Design review of a nanobody against a Morchella FMN-binding protein

The target is a pyridoxamine 5'-phosphate oxidase Alr4036 family FMN-binding domain-containing protein from Morchella, possibly represented here by a single domain.

Target sequence: MVHSHFPADPEWKVLLQDQLVKQPVNFFQLATVAEASVPHVRTLTLKGFLGETSYSKKSQIPEESRNPSARSDVFFITSNAQQTKFKDLAFSNQVEAVFWIAPAGTQWRIRGHAVVIGGKGELEATGRKELHRHLTTSDPSWSWEKELQKIYDGLDAKSRESFGESEEISEDFRLLVVVPEHIEADMLKPEEKKLHWAVEAEVASKV

Starting nanobody (VHH) sequence: QVQLQESGGGLVQPGGSLRLSCAASGTFARLLYLGWYRQAPGKERELVASILLSSGISYAESVEGRFTISRDNVKNTLYLQMNSLKPEDTAMYYCRDILKDSWGQGTQVTVSS

Computed backbone of the complex, before any changes:
């Protein structure tokens, strides 16, 4: 099976995805830290896990629907560069996402950092390099350009009108990618359970 | 659907031990929240032990310290190691996929001298 080419999903992702499939759209709140340590928070729509290209349910990808060419444990939303949350991220990349999954009676708290894709220059190059380390792909032709184009093409017509009619990706198009570092699930059903995961960074292995 | 089948019950003396097994057919990797329940004659079915994923383990107070739940994803099997058995542990024991509400047929445990 194609599953044997990828490492197994971490337990937190397995449980979260099992819960996400119970909702047609998955909203979450994302807290950012602005200048002077001021907190900001807003509701965002989950678009999926980076590299996993079946977006038929918009907020999650069932295992049998996954594109076998890539997998990751980082999740993202799409947005416009003009949104104020990107000003916050220029001061601090620290974020926390909160999901409330009502059918599962579960609150998720996912703390980590954000990486923004869609810009230019050294910051973009650094972000692409970091996120590539979180991807596992069986497709030797995989590229950021192809992936961004797939995501952009999957936007609904109204969202695409915000960026213009061209098939070319707008200069204002952004991915905001959350890289989890600490994950907590507080399940109320069928009984109270509290689960914790710490995600180990692989960046320091060469030092 | 996953089918669950218990085994390992039997007659044992007080203070003895038994190990229950629950074999799952189908896709065991998708069994996220599993449990052992028991029902003594004339009583309601009660949770004995549960395991969420690999580490979210809970026990009923009456069995804590004596019973151990575990799972083996290679063999597609859920286990209940029961030590220091008491006559009060006499019951039909069932395994359950808690999230899907699927039950096995049960295995009888009888603790008697």
């Amino acid at each position: 099976m194609v599953h044997s080419h990828f490492p197994a999903d971490p337990e937190w992702k397995v449980l979260l995805q099992d819960q996400l499939v119970k909702q047609p759209v998955n909203f979450f709140q994302l807290a950012t830290v602005a200048e002077a340590s001021v907190p900001h928070v807003r509701t965002l729509t989950l678009k999926g896990f980076l590299g996993e290209t079946s977006y038929s349910k918009k907020s999650q990808i069932p295992e049998e629907s996954r594109n076998p060419s890539a997998r990751s444990d980082v999740f993202f939303i799409t947005s416009n560069a003009q949104q104020t949350k990107f000003k916050d991220l220029a001061f601090s990349n620290q974020v926390e996402a909160v999901f409330w999954i009502a059918p599962a009676g579960t609150q998720w708290r996912i703390r980590g950092h954000a990486v923004v894709i869609g810009g230019k220059g050294e910051l973009e190059a650094t972000g692409r390099k970091e996120l590539h380390r979180h991807l596992t792909t069986s497709d030797p032709s995989w590229s950021w350009e192809k992936e961004l184009q797939k995501i952009y093409d999957g936007l609904d017509a109204k969202s695409r009108e915000s960026f213009g009619e061209s098939e070319e990706i707008s200069e204002d198009f952004r991915l905001l990618v959350v890289v989890p570092e600490h994950i907590e699930a507080d399940m109320l059903k069928p009984e109270e359970k509290k689960l914790h995961w710490a995600v180990e960074a692989e960046v320091a292995s060469k030092v | 659907q996953v089918q669950l089948q218990e085994s390992g019950g039997g007659l044992v003396q007080p203070g003895g031990s038994l190990r229950l097994s629950c074999a799952a057919s189908g896709t065991f990797a998708r069994l996220l929240y599993l449990g052992w329940y028991r029902q003594a004659p004339g009583k309601e079915r009660e949770l004995v032990a549960s395991i969420l994923l690999s580490s979210g383990i809970s026990y009923a107070e009456s069995v804590e310290g004596r019973f151990t739940i575990s799972r083996d994803n290679v063999k597609n099997t859920l286990y209940l190691q029961m030590n220091s058995l008491k006559p009060e542990d006499t019951a039909m024991y069932y395994c359950r996929d808690i999230l899907k509400d699927s039950w096995g047929q049960g295995t009888q445990v009888t603790v008697s001298s």

The site combines helical residues (Glu11, Val14, Leu15, Asp18, Lys22), strand residues (Met187, Lys193, Leu195, His196, Trp197) and a loop (Lys189, Pro190, Glu191). Numbering runs sequentially along each chain, without an antibody scheme. All structures and binding effects here, however plausible, are computed rather than measured.

In the starting nanobody, Leu32 and Tyr33 of CDR1 rest against target Asp18 and Pro190/Lys193, respectively. In CDR2, Leu52 meets target Lys193 and Leu195, Leu53 meets Glu11 and Leu15, and Ser54 hydrogen-bonds to Glu11. Ser50, Ser58 and the Gly56 backbone hydrogen-bond to target Lys193, while Ile98 of CDR3 lies against Pro190. Each candidate alters the nanobody and is compared with the baseline, the best design so far.

Candidate 1. With p.Leu32Met + p.Leu53Phe, predicted binding is weaker. In the baseline these leucines cover the target's helical side, at Asp18 and at Glu11 and Leu15. The variant cannot be placed reliably, so its contacts are unknown. A flexible methionine or a broad aromatic ring may fit this surface less well, but their effects cannot be separated.

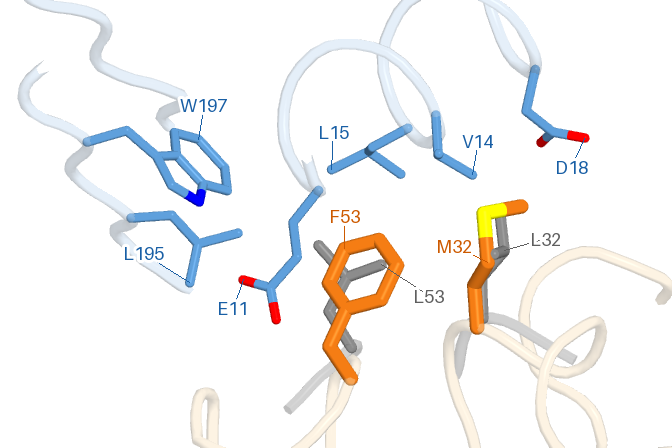
p.Leu32Met + p.Leu53Phe near target Glu11, Leu15 and Asp18, with old side chains gray, new ones orange and target residues blue. Dashes in these pictures mark polar contacts in a single prediction; the description keeps to bonds found in a majority of the models.

Candidate 2. The CDR2 change p.Gly56Phe is predicted to improve binding. Glycine offers a backbone hydrogen bond to target Lys193, whereas phenylalanine lies against Leu195 and Trp197. Burying these hydrophobic side chains probably outweighs the loss of both that bond and the one from nanobody Ser50 to Lys193. This becomes the baseline.

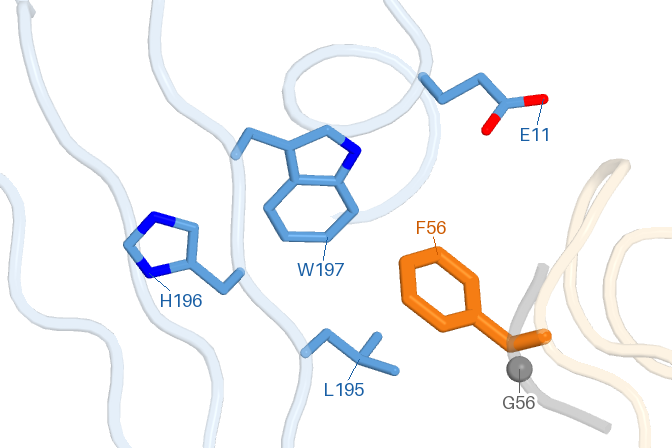
p.Gly56Phe beside target Leu195 and Trp197.

Candidate 3. After p.Leu52Val, predicted affinity is much lower. Baseline Leu52 in CDR2 leans on target Leu195, and no dependable pose emerges with valine. The shorter side chain may give up hydrophobic contact that this particular baseline relies on.

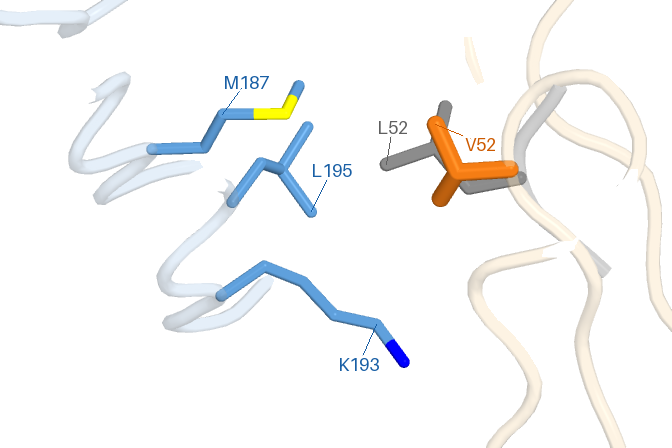
p.Leu52Val with target Met187, Lys193 and Leu195.

Candidate 4. p.Tyr33Glu is predicted to impair binding. The CDR1 tyrosine lies against target Pro190 and Lys193 and, in this baseline, hydrogen-bonds to Glu191. The variant's placement is uncertain, but glutamate lacks the ring and could bring a negative charge close to Glu191, either of which might offset any attraction to Lys193.

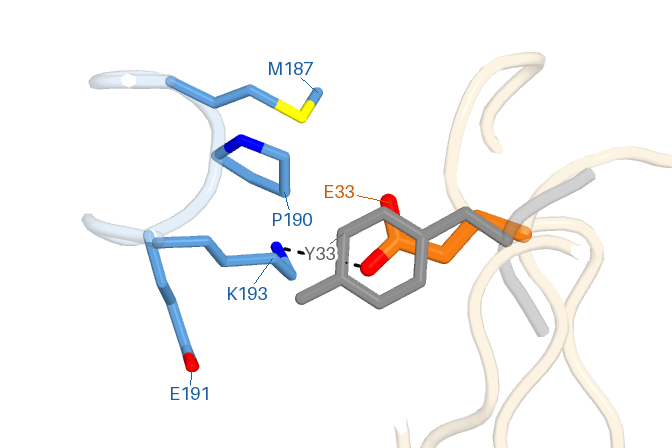
p.Tyr33Glu near target Pro190, Glu191 and Lys193.

Candidate 5. For p.Tyr33Arg + p.Leu52Val, the modelled interface deteriorates sharply. The tyrosine's contacts with the target loop and the leucine's with Leu195 give way to an unresolved pose. Valine alone already carries a large predicted penalty on this baseline, so little can be concluded about arginine.

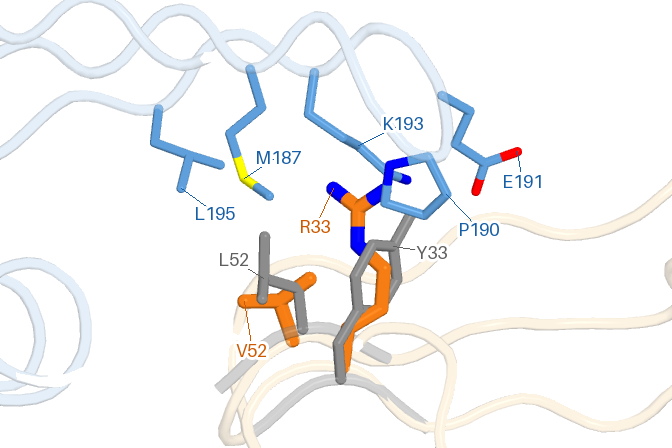
p.Tyr33Arg + p.Leu52Val laid onto the baseline pose, near target Pro190, Glu191, Lys193 and Leu195.

Candidate 6. The pair p.Ser55Gly + p.Leu99Val makes the modelled interaction much weaker. Ser55 in CDR2 only grazes target Glu11, and Leu99 in CDR3 lightly brushes Asp18, Met187 and Pro190. The variant has no reliable pose, and such marginal contacts do not explain the drop. Altered loop shape or flexibility is one possibility.

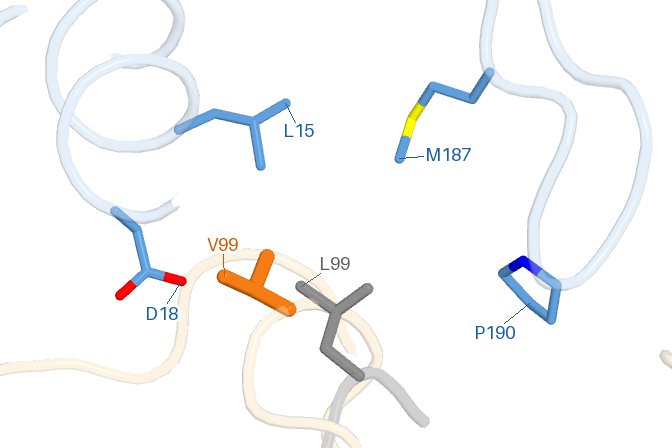
p.Leu99Val near target Asp18, Met187 and Pro190.

Candidate 7. Predicted binding is far weaker with p.Leu52Phe + p.Phe56Asp. Both baseline residues contact target Leu195, and Phe56 also covers Trp197. The new arrangement is uncertain. Aspartate is a poor chemical match for that hydrophobic patch, and a ring at position 52 may crowd it, though neither change is isolated.

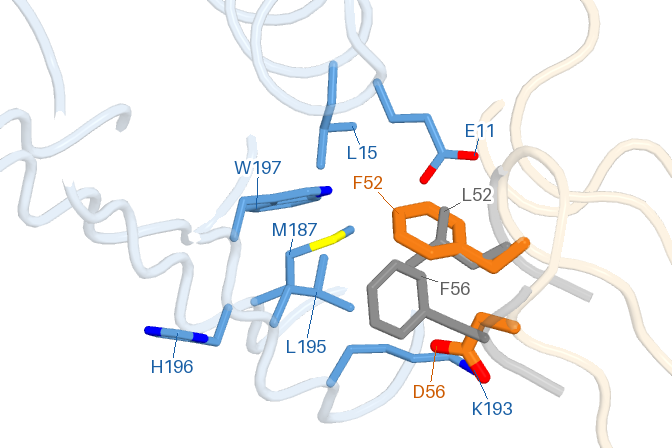
p.Leu52Phe + p.Phe56Asp with target Lys193, Leu195 and Trp197.

Candidate 8. With p.Ser50Asn + p.Leu53Gly, predicted affinity is much lower. Baseline Ser50 only skims target Lys193, while Leu53 sits against Glu11 and Leu15. No trustworthy pose results. Glycine removes the side chain covering the helix and may loosen CDR2, but asparagine could also contribute.

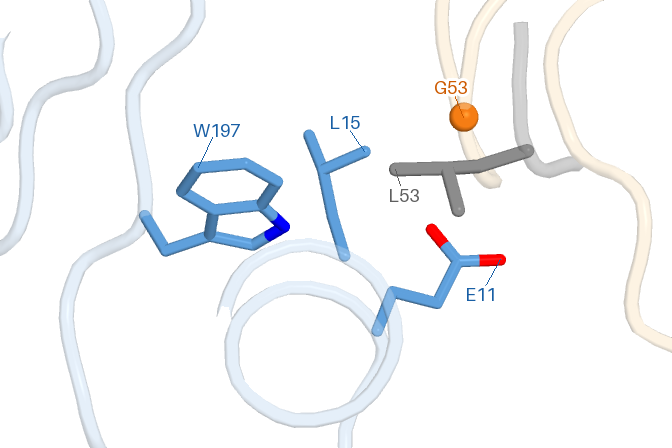
p.Leu53Gly laid onto the baseline pose, near target Glu11, Leu15 and Trp197.

Candidate 9. p.Leu32Ile + p.Ser54Val leaves predicted binding essentially unchanged. Leu32 reaches target Val14, Leu15 and Asp18 in this baseline, but isoleucine retains only Asp18. Val54 keeps the backbone hydrogen bond to target Glu11 and loses the one made by serine's hydroxyl. Elsewhere in the nanobody, Ser55 gains backbone and side-chain bonds to Glu11, Leu53 reaches target Val14, and Ser58 loses its bond to Lys193. The gains and losses appear to cancel, and the baseline stays.

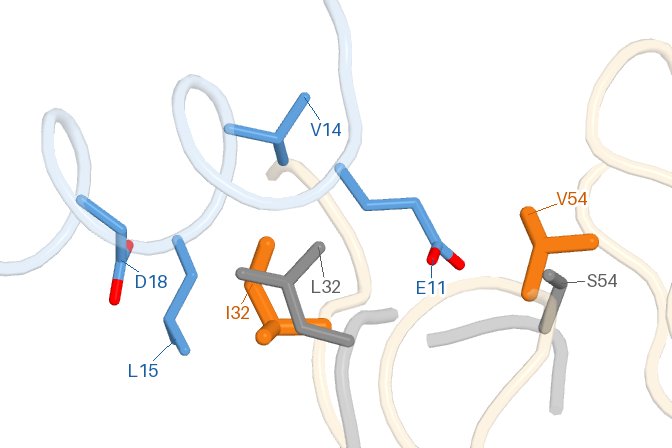
p.Leu32Ile + p.Ser54Val beside target Glu11, Val14, Leu15 and Asp18.

Candidate 10. p.Ser54Arg + p.Lys100Arg is predicted to impair binding severely. Ser54 hydrogen-bonds to target Glu11 through backbone and side chain, while Lys100 in CDR3 has no consistent target contact. The variant cannot be positioned with confidence. Arginine's charge suits glutamate, but it may be too bulky where serine and valine fit. A contribution from position 100 remains possible.

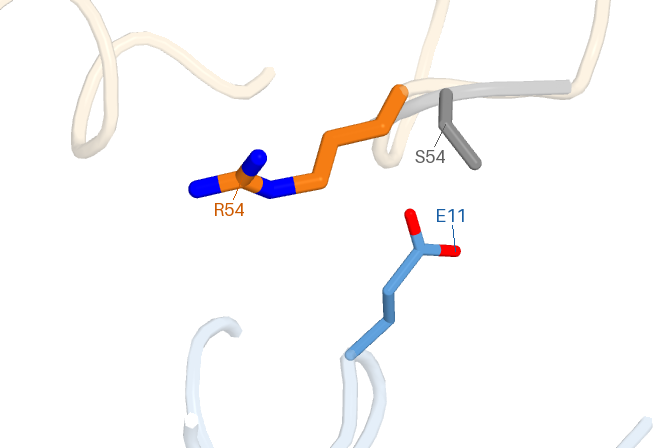
p.Ser54Arg laid onto the baseline pose, near target Glu11.

Candidate 11. The modelled interaction gets much weaker with p.Ser50Ala. Serine is only in marginal contact with target Lys193, and alanine yields no settled pose. The contacts do not account for so large an effect, although the position may favor a polar group near the lysine.

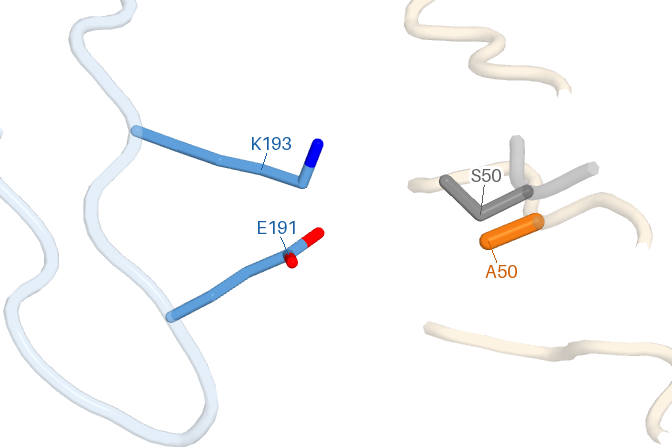
p.Ser50Ala near target Glu191 and Lys193.

Candidate 12. Under p.Leu32Tyr + p.Leu53Ser, the modelled interface deteriorates greatly. Together the two leucines cover target Glu11, Val14, Leu15 and Asp18, and the variant's contacts cannot be established. Tyrosine may be too large and serine too small and polar to reproduce that fit.

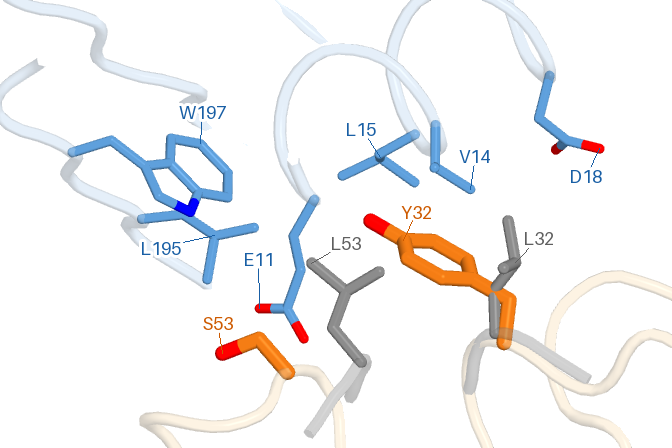
p.Leu32Tyr + p.Leu53Ser laid onto the baseline pose, near target Glu11, Val14, Leu15 and Asp18.

Candidate 13. For p.Ser50Asp + p.Ile98Ala, predicted affinity is higher. Aspartate turns a marginal contact with target Lys193 into a salt bridge, while alanine only brushes Pro190, where isoleucine sat firmly. Nanobody Leu52 regains contact with Lys193, and the framework joins in: Tyr37 hydrogen-bonds to target Glu191 and Leu47 rests against it. Charge pairing is a plausible contributor, but the smaller residue at 98 may also let the target loop settle differently. Both changes enter the baseline.

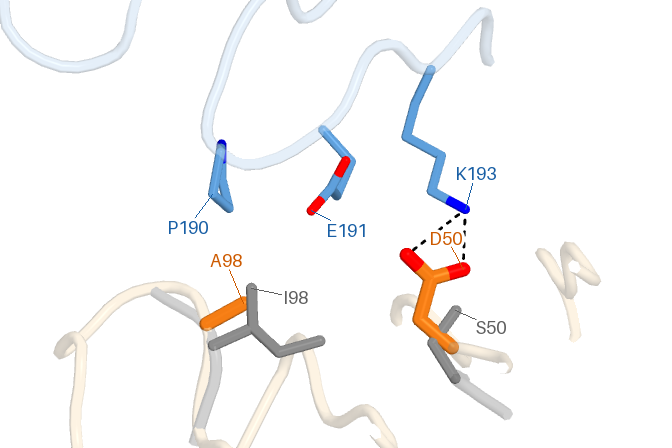
p.Ser50Asp + p.Ile98Ala with target Pro190, Glu191 and Lys193.

Candidate 14. With p.Leu52Val + p.Leu99Ile, the modelled interface improves. Valine keeps the contact with target Lys193 but gives up Leu195. Position 99 stays peripheral, its light contacts moving from target Leu15, Asp18 and Pro190 to Asp18 and Lys22. Nanobody Tyr33 gains a hydrogen bond to the Glu191 backbone, and Arg96 meets Pro190. The contrast with candidate 3 suggests that valine's effect depends on context, here Asp50, Ala98 and Ile99. Both changes are carried forward.

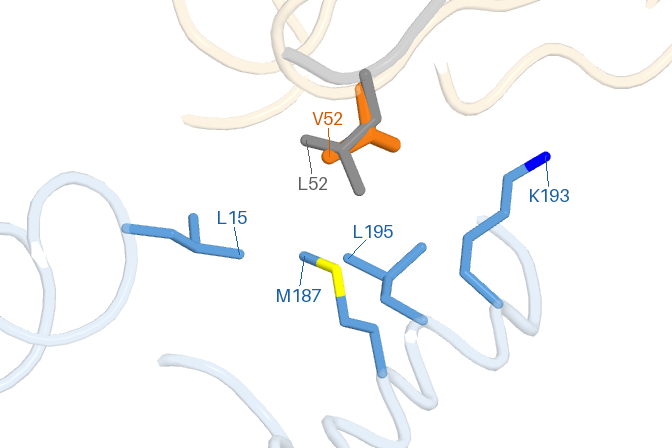
p.Leu52Val with target Met187, Lys193 and Leu195.

Candidate 15. Predicted binding is much weaker after p.Leu53Ala + p.Ser55Ala. Leu53 spans target Glu11, Leu15 and Trp197, whereas alanine reaches only Glu11. Position 55 loses its faint contact with Glu11, and nanobody Tyr33 loses its bond to the Glu191 backbone. Uncovering Leu15 and Trp197 is the likeliest cost, though the two changes are not separated.

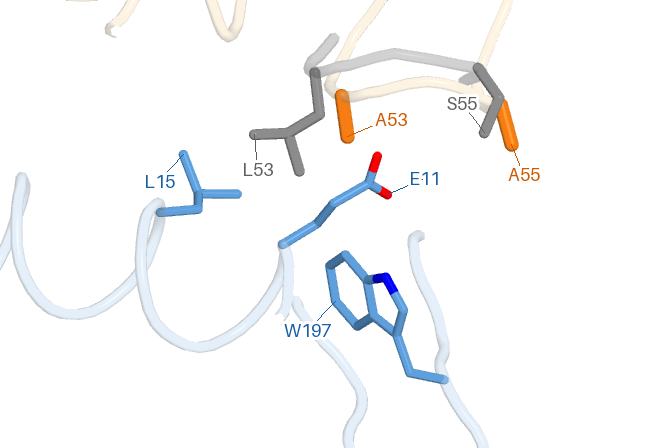
p.Leu53Ala + p.Ser55Ala near target Glu11, Leu15 and Trp197.

The best design overall is candidate 14, carrying p.Ser50Asp + p.Leu52Val + p.Gly56Phe + p.Ile98Ala + p.Leu99Ile. Its predicted binding is far stronger than that of the starting nanobody, and its interface is modelled with confidence.

Final sequence: QVQLQESGGGLVQPGGSLRLSCAASGTFARLLYLGWYRQAPGKERELVADIVLSSFISYAESVEGRFTISRDNVKNTLYLQMNSLKPEDTAMYYCRDAIKDSWGQGTQVTVSS

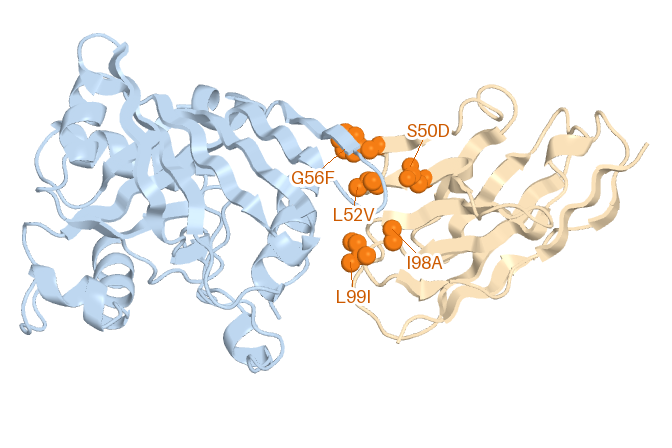
The whole final complex, with the target pale blue, the nanobody pale orange and side chains that differ from the start as orange spheres.

The predictions favor hydrophobic cover over the target's helix and strand: nanobody Leu32 against Val14, Leu15 and Asp18, Leu53 bridging Leu15 and Trp197, and an aromatic Phe56 over Leu195 and Trp197. Phe56 is the only predicted gain traced to a single change. Target Glu11 suits a compact residue at 54 that preserves the backbone hydrogen bond.

Around target Lys193, the favored arrangement is an acidic Asp50, a hydrogen-bonding Ser58 and an aliphatic residue at 52, with valine favored only alongside Asp50, Ala98 and Ile99. The target's Pro190 and Glu191 are held by nanobody Tyr33, framework Tyr37 and Leu47, and CDR3 Arg96 and Ala98.

The predictions argue against glutamate at 33 and alanine at 50. Less directly, because the evidence comes from paired changes, they also disfavor replacing Leu53, bulky residues at 32, 52 or 54, and charge at 56. Even lightly contacting positions such as 55 and 99 should not be assumed free to vary.